The target is a putative restriction endonuclease domain-containing protein from Fimbriimonas ginsengisoli.

Target sequence: MAGASRNQLELQSALATEIGAALKGRPCRLLGQDTKVWIDKTNVYFYPDATIACPPNFVDDANGVIDNPTVIFEVLSTGTATFDRSAKFADYRSLSSLRDYVLIDSERRVVEVFSLEDGEWLVRSYESGSMRIPSVNVDVDLDELYRHVVLK

Starting antibody Fv, with VH and VL each numbered sequentially: VH: QVQLPESGPRLVKPSETLSLTCSVSGESISNEAAFWTWIRQHPGKGLEWIGNILPIGVKQYSPSLKTRLTISIDTSKNQFYLRLNSATAADTAVYYCARAYRGLDDDEYEFKYIDVWGQGTTVTVSS VL: DIVMTQSPLSLPVTPGEPASISCRSSQSFLEYNRRPYVDWYLQKPGQSPQLLIYLASNRFSGVPDRFSGSGSGTYFTLKISRVEAEDVGVYYCMQNTPSQPTFGQGTKVEIK

Co-folded model of the target and the binder:
């Protein structure tokens, strides 16, 4: 990675703060951007911006590899990355643990939450208020998430 | 030229399931720039968005219909589908399938618009 | 939910004269630096809707230049500089943000 933009850094920091506080005292833990997610079926590794696992199963402690994300967060550098990440999302969906996939736009105030509900993947978009992450029963206030983001 | 004919029963009894098929011709339904869309128009009234399905099977539903609604896709048949359970007279409408095209504006922000519409099919829910 | 409210709901016109239709949104599209995701559609009698304008002001390919769109924030306008007989039908504005798209009630344009 050639380095994160200012907005990406602020979003990653705000995400860690808001999610970390919400998960206090629970078996679900938020892991940061150096976490590797192993996709067993294809033997591929992905590097999400953040992930929640309840609790994490480290298949390789020394290299920070897990195989059981419940929630994946990706902070996008452009508004077009949502569609381009559809193929990556297809691979993540092969993990039976995955329940939510969250795309956070760094250039516009837009969050998309893809959630598994009754065997179907549904998407909800949020531009204000609080986004809901159903699998972990967490709400994140978009005002807090974007507080230090500079939108052109 | 892309065409989106709708097909399915034109008469549905109350409490039964309204089911429609949209056949996509002139392009692959796997087009990653497309949101495959259902829209309806009630008699003498305006347009109402029902929901979308992306080629990878992700769905977006109107909140008012979500509890009764299923949209699905079959890429091998180049078709997508609408199922609306527990039909009532309020579901009587002209149903359109459509393609919402995803593009980039001059500043590379994503936008979408509905550029291809089916001919529409009238579904009546009555005894 | 963003409610789109059109005015007028009925617009009798004389060919050759200008026409204007407005659309107001319940929420501002400039909030949080968003683009004006407002589109305009025309449904001619007996036909499916067709796209005229996207992103408030961009004319879709093949749409005559007598059609123009403008607006920002909560207020949007579609103008026809010189109405032709073929322009009759119902005009809809639609907000098409990444969330739930919603349509206005429609404006029926017909010859006096």

All structures and binding effects here are computed rather than measured, and they may be mistaken.

Would VL Y32→R/Y37→R count as affinity maturation? No, predicted affinity falls steeply, and the starting design remains the incumbent. In CDR-L1, VL Y32 lies against target R109 and S128, while VL Y37 hydrogen-bonds to target R108. The mutant cannot be placed reliably on the target. Two new positive charges near target arginines may be unfavorable, but neither substitution can be blamed individually.

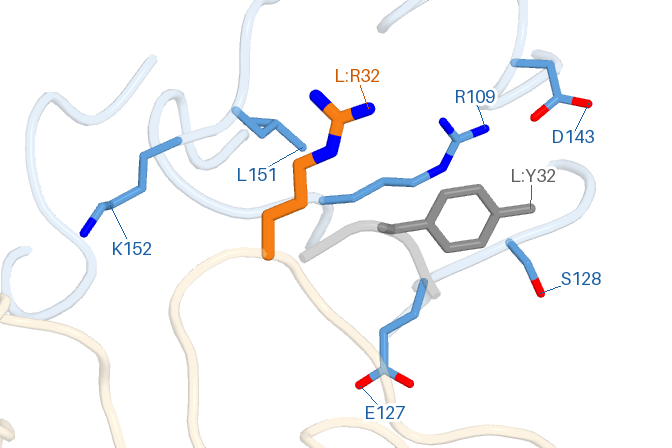
VL Y32→R overlaid on the incumbent's pose near target R109, E127 and S128, with the old side chain gray, the new one orange and target residues blue. Each close-up shows one of several predicted models, with close polar atoms joined by dashes; the text follows the consensus of the predictions, so the two can differ.

Suppose VH E108→G is introduced into CDR-H3. What happens to binding? It is predicted to weaken, so the incumbent stays. The glutamate only grazes target G79 and T80, and the glycine grazes T78. Nearby, VH E110 gains salt bridges to target R85 and R108, while VH R102 comes close to the like-charged R85. These mixed changes do not clearly explain the decline.

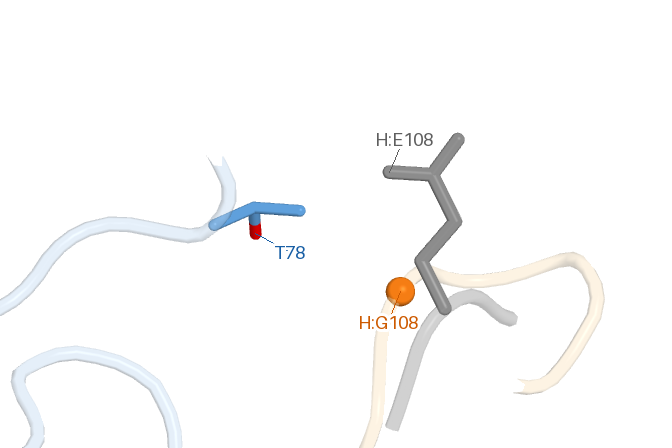
VH E108→G with target T78.

Should we worry about what VH K59→F does to binding? Yes, modelled binding is much worse. This CDR-H2 lysine forms a salt bridge with target E120, rests against E120 and L122, and makes backbone-to-backbone hydrogen bonds with W121 and V123. No dependable pose emerges with phenylalanine, which cannot supply the charge pair that probably helps align these backbones.

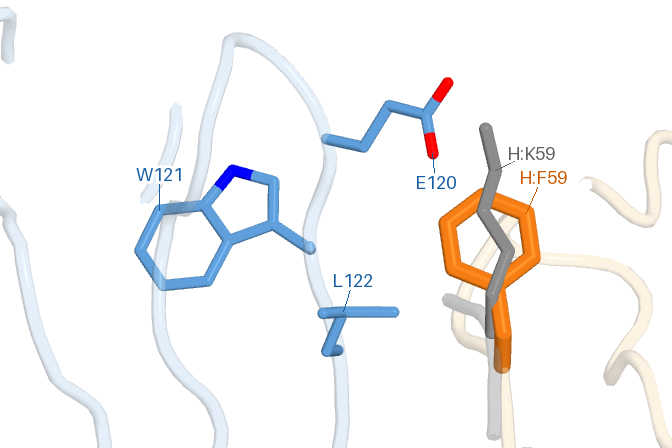
VH K59→F with target E120, W121 and L122.

Does VH V58→Y mature affinity? No, it is predicted to erode it severely. The CDR-H2 valine nestles among target F89, F114, W121 and V123, a hydrophobic cluster well suited to a compact, branched side chain. The mutant's position on the target is uncertain, and tyrosine is plausibly too large for the space.

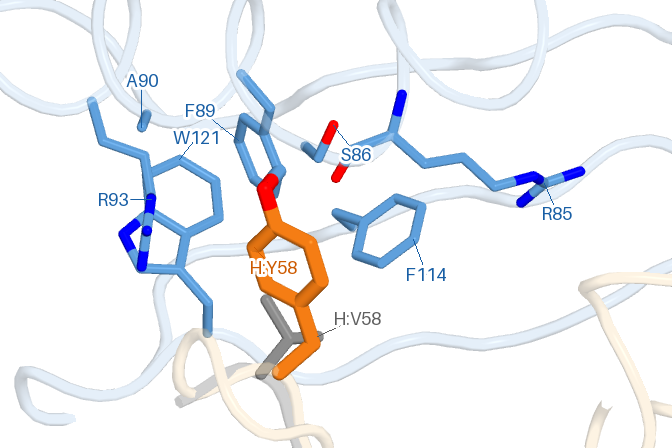
VH V58→Y with surrounding target residues, including F89, R93, F114 and W121.

What if VH Y61→S is made, also in CDR-H2? Binding is expected to weaken sharply. The tyrosine hydrogen-bonds to target E120 and packs against L122, whereas the serine mutant has no trustworthy bound structure. Serine keeps a hydroxyl, but probably lacks both the reach to deliver it and the surface to cover the leucine.

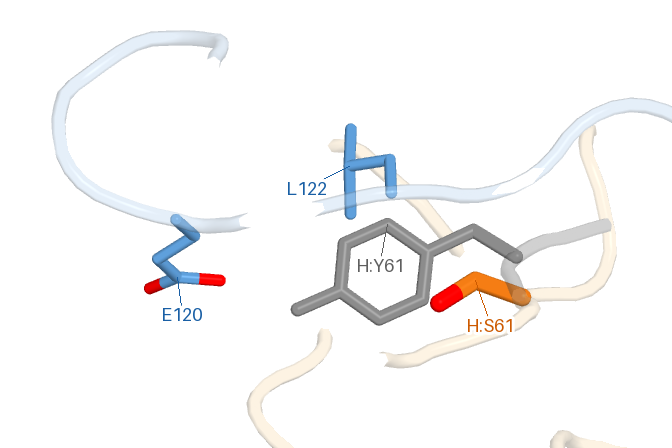
VH Y61→S with target E120 and L122.

Is VH I56→V/VH Y109→F/VL S99→I cause for concern? Yes, predicted binding suffers greatly. VH I56 in CDR-H2 touches target S86 and makes a backbone hydrogen bond to R93. VH Y109 in CDR-H3 lies against target E107 and R108 and hydrogen-bonds to the E107 backbone, while VL S99 in CDR-L3 touches target S125. The mutant sheds a methyl group and two hydroxyls and settles into no clear pose, leaving the cause unassigned.

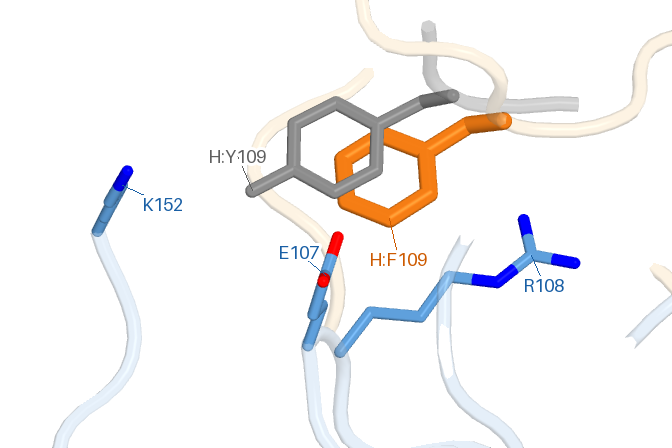
VH Y109→F with target E107, R108 and K152.

Would VH E110→L be an affinity-maturing change? No, computed affinity drops heavily. The CDR-H3 glutamate merely brushes target G79, T82 and R108, and leucine makes no lasting contact. The binder shifts, however, losing hydrogen bonds from VL Y37 to target R108 and from the VL P98 backbone to target S125. A new salt bridge between VH E108 and target R108 apparently does not compensate. The cost may lie in this repositioning.

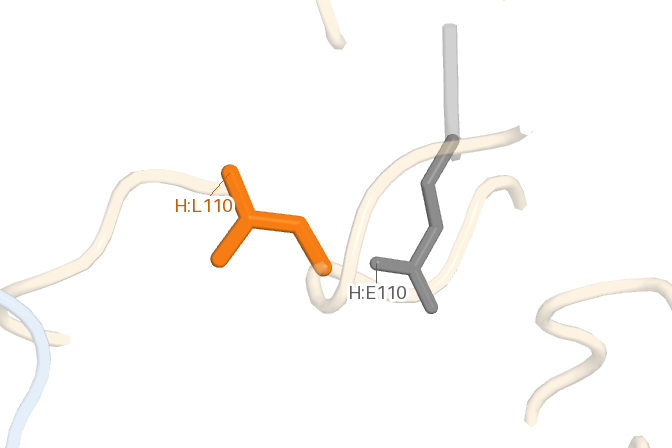
VH E110→L, with the old binder overlaid on the new pose and no target residue close enough to draw.

Suppose the binder carries VH E110→H/VL P98→K. How does it fare? Binding is predicted to be far weaker, with no convincing pose. VH E110 is peripheral, but VL P98 in CDR-L3 sits against target V110 and makes a backbone hydrogen bond to S125. Replacing a rigid ring with a flexible, charged chain could unsettle that loop, although the histidine may also contribute.

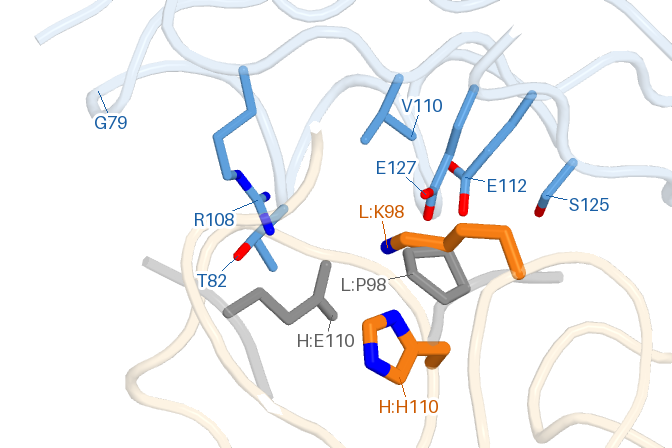
VL P98→K and VH E110→H with target residues including T82, R108, V110 and S125.

Should VH R102→E worry us? No, it is predicted to enhance binding, and this mutant becomes the incumbent. The CDR-H3 arginine packs against target F83, whereas glutamate forms a salt bridge with target R85. VH E32 also gains contact with target S86, and VH I56 with target F89, though VH E110 approaches the like-charged target D105. Matching the charge of R85 is the likeliest benefit.

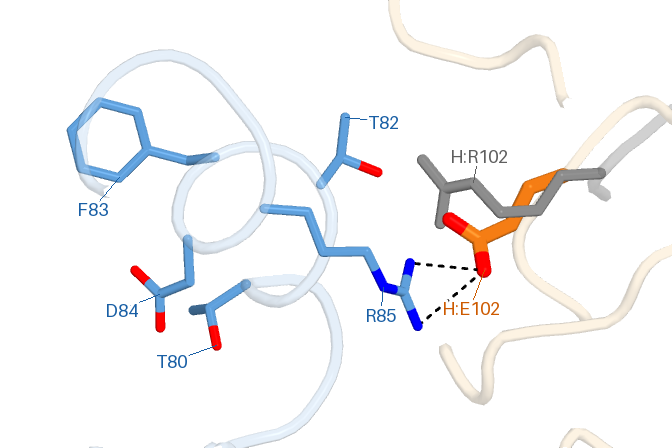
VH R102→E with target T80, T82, F83, D84 and R85.

Does VH V58→Q/VL N33→Q mature the new incumbent? No, modelled affinity is far lower, and the complex is poorly defined. VH V58 occupies the target's hydrophobic cluster, and VL N33 in CDR-L1 hydrogen-bonds to target E127. A longer, polar residue in the cluster seems a poor fit, consistent with the tyrosine result, but lengthening VL N33 could matter too.

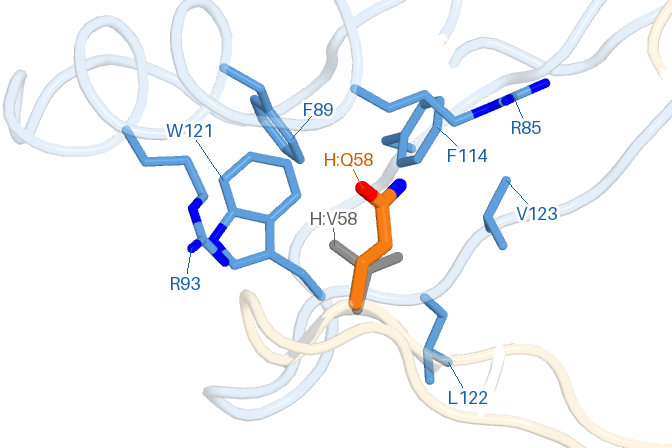
VH V58→Q overlaid on the incumbent's pose near target F89, F114, W121 and V123.

What happens with VH Y61→A? Predicted binding again weakens greatly, and no reliable pose is found. Alanine cannot reproduce the hydrogen bond to target E120 and offers little surface to L122. Together with the serine mutant, this suggests that small residues are inadequate here.

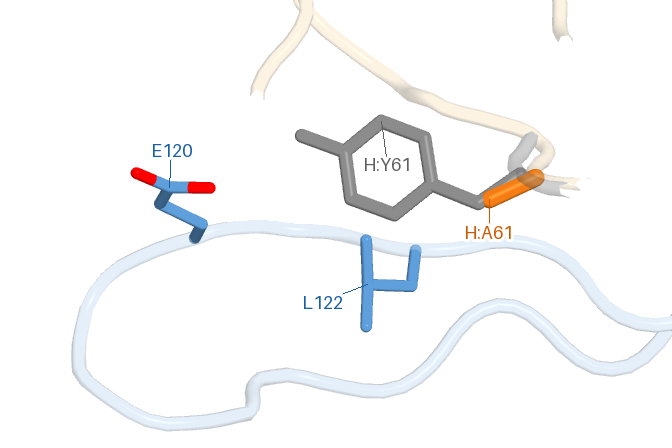
VH Y61→A with target E120 and L122.

Is there reason to worry about VL Y32→R alone? No, computed binding is about unchanged, and the incumbent stays. Tyrosine packs against target R109 and S128 and shares a backbone hydrogen bond with R109. Arginine trades these for a salt bridge to target E127, apparently an even exchange. This points to VL Y37→R, or the pairing, as the first mutant's problem, although the background now differs.

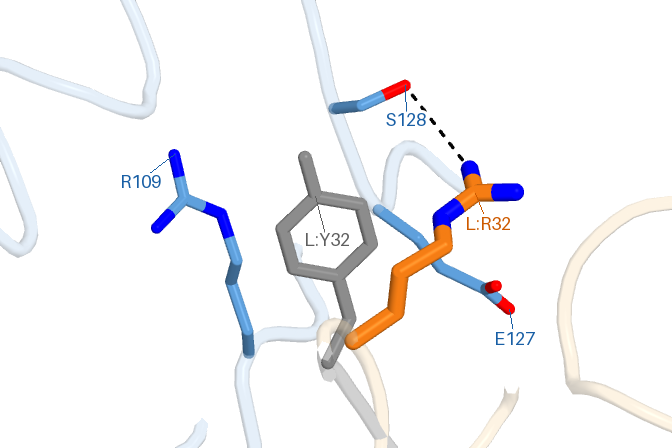
VL Y32→R with target R109, E127 and S128.

Would VL S99→N qualify as affinity maturation? Yes, predicted affinity rises, and the substitution is kept. Serine only rests against target S125, while asparagine contacts both R124 and S125 and hydrogen-bonds to the S125 backbone. Its amide seems well suited to this stretch of strand. Elsewhere, VH V58 reaches target L122, and VL N33 and Y37 gain hydrogen bonds to the target, while VH E32 loses target S86.

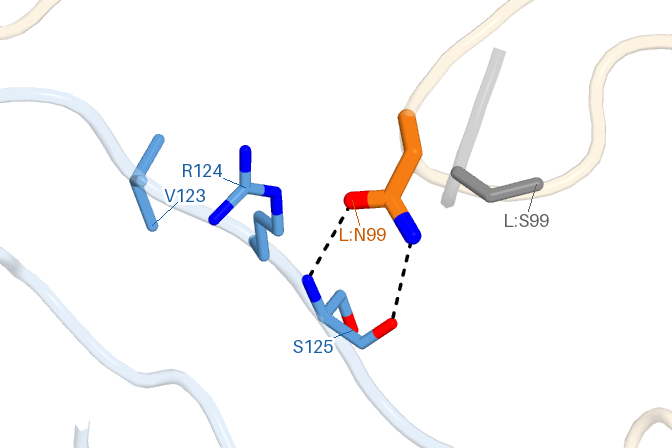
VL S99→N near target V123, R124 and S125, with the old binder overlaid on the new pose.

Suppose VH K59→D/VL N99→V comes next. What becomes of binding? It is expected to fall a long way, and the mutant's placement is unresolved. Aspartate would put a negative charge beside target E120, where lysine makes a salt bridge. Valine lacks an amide to hydrogen-bond with the target S125 backbone. Either loss could account for the result.

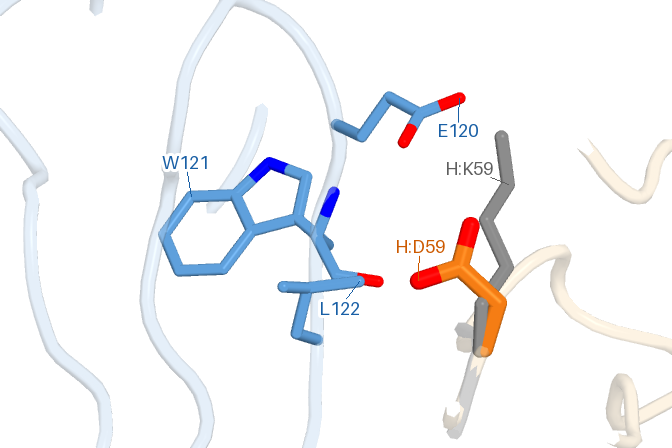
VH K59→D overlaid on the incumbent's pose near target E120, W121 and L122.

Should we be concerned about VH F35→W/E108→G? No, predicted binding improves, and both substitutions join the incumbent. In CDR-H1, VH F35 makes no consistent contact, but the larger tryptophan reaches target V123. VH E108 skims target T78, whereas glycine makes a backbone hydrogen bond to target R108. VH Q60 gains a hydrogen bond to the target V123 backbone, and VH E110 loses a salt bridge to target R108. Since glycine alone hurt the starting design, its effect may depend on context, or tryptophan may outweigh it.

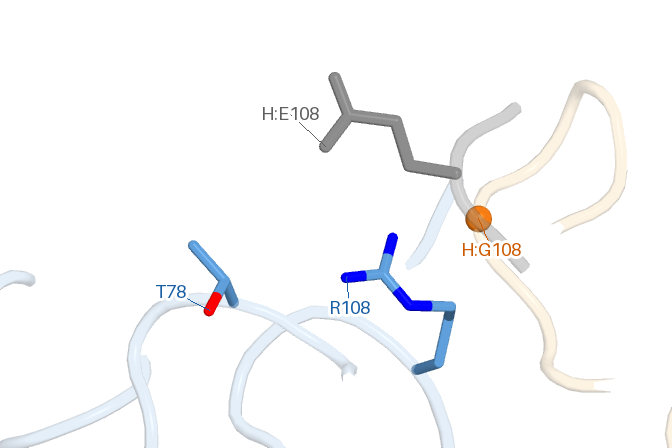
VH E108→G with target T78 and R108.

Does VH Y109→W/VH E110→R/VL L30→V mature affinity? Yes, the prediction improves, and all three are kept. VH W109 covers target R108 and V110 as tyrosine did, with a broader ring. VH R110 escapes the glutamate's like-charge pairing with target E112, but gives up a salt bridge to target R85 and packs against that arginine despite their shared charge. Neither residue at VL 30 in CDR-L1 steadily touches the target. The contacts do not reveal which substitution helps.

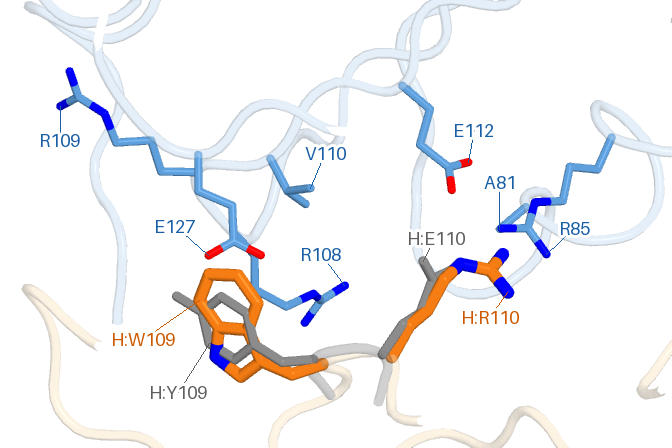
VH E110→R and Y109→W with target residues including R85, R108, V110 and E112.

This mutant is the best overall, with a confidently modelled interface and predicted binding far better than the start. It carries VH F35→W/R102→E/E108→G/Y109→W/E110→R and VL L30→V/S99→N.

Final sequence: VH: QVQLPESGPRLVKPSETLSLTCSVSGESISNEAAWWTWIRQHPGKGLEWIGNILPIGVKQYSPSLKTRLTISIDTSKNQFYLRLNSATAADTAVYYCARAYEGLDDDGWRFKYIDVWGQGTTVTVSS VL: DIVMTQSPLSLPVTPGEPASISCRSSQSFVEYNRRPYVDWYLQKPGQSPQLLIYLASNRFSGVPDRFSGSGSGTYFTLKISRVEAEDVGVYYCMQNTPNQPTFGQGTKVEIK

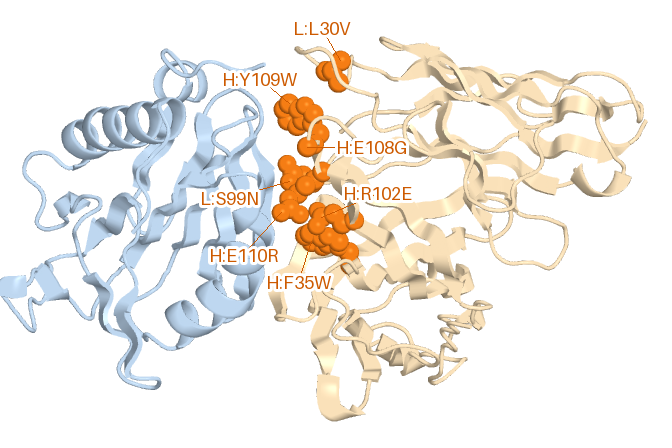
The final complex, with the target pale blue, the binder pale orange and side chains that differ from the start as orange spheres.

The predictions favor a binder anchored by CDR-H2 along the target's E120–V123 stretch. That means a compact hydrophobic residue at VH 58 for target F89, F114, W121 and V123, lysine at VH 59 for target E120, and tyrosine at VH 61 for target E120 and L122. Around this core, they favor an acid at VH 102 facing target R85 and asparagine at VL 99 for the target S125 backbone. Tryptophans at VH 35 and 109, covering target V123 and R108/V110 respectively, appear useful, though neither is tested alone.

The predictions argue against bulk at VH 58, loss of the VH 59 lysine, small residues at VH 61, leucine at VH 110, and arginines at both VL 32 and 37.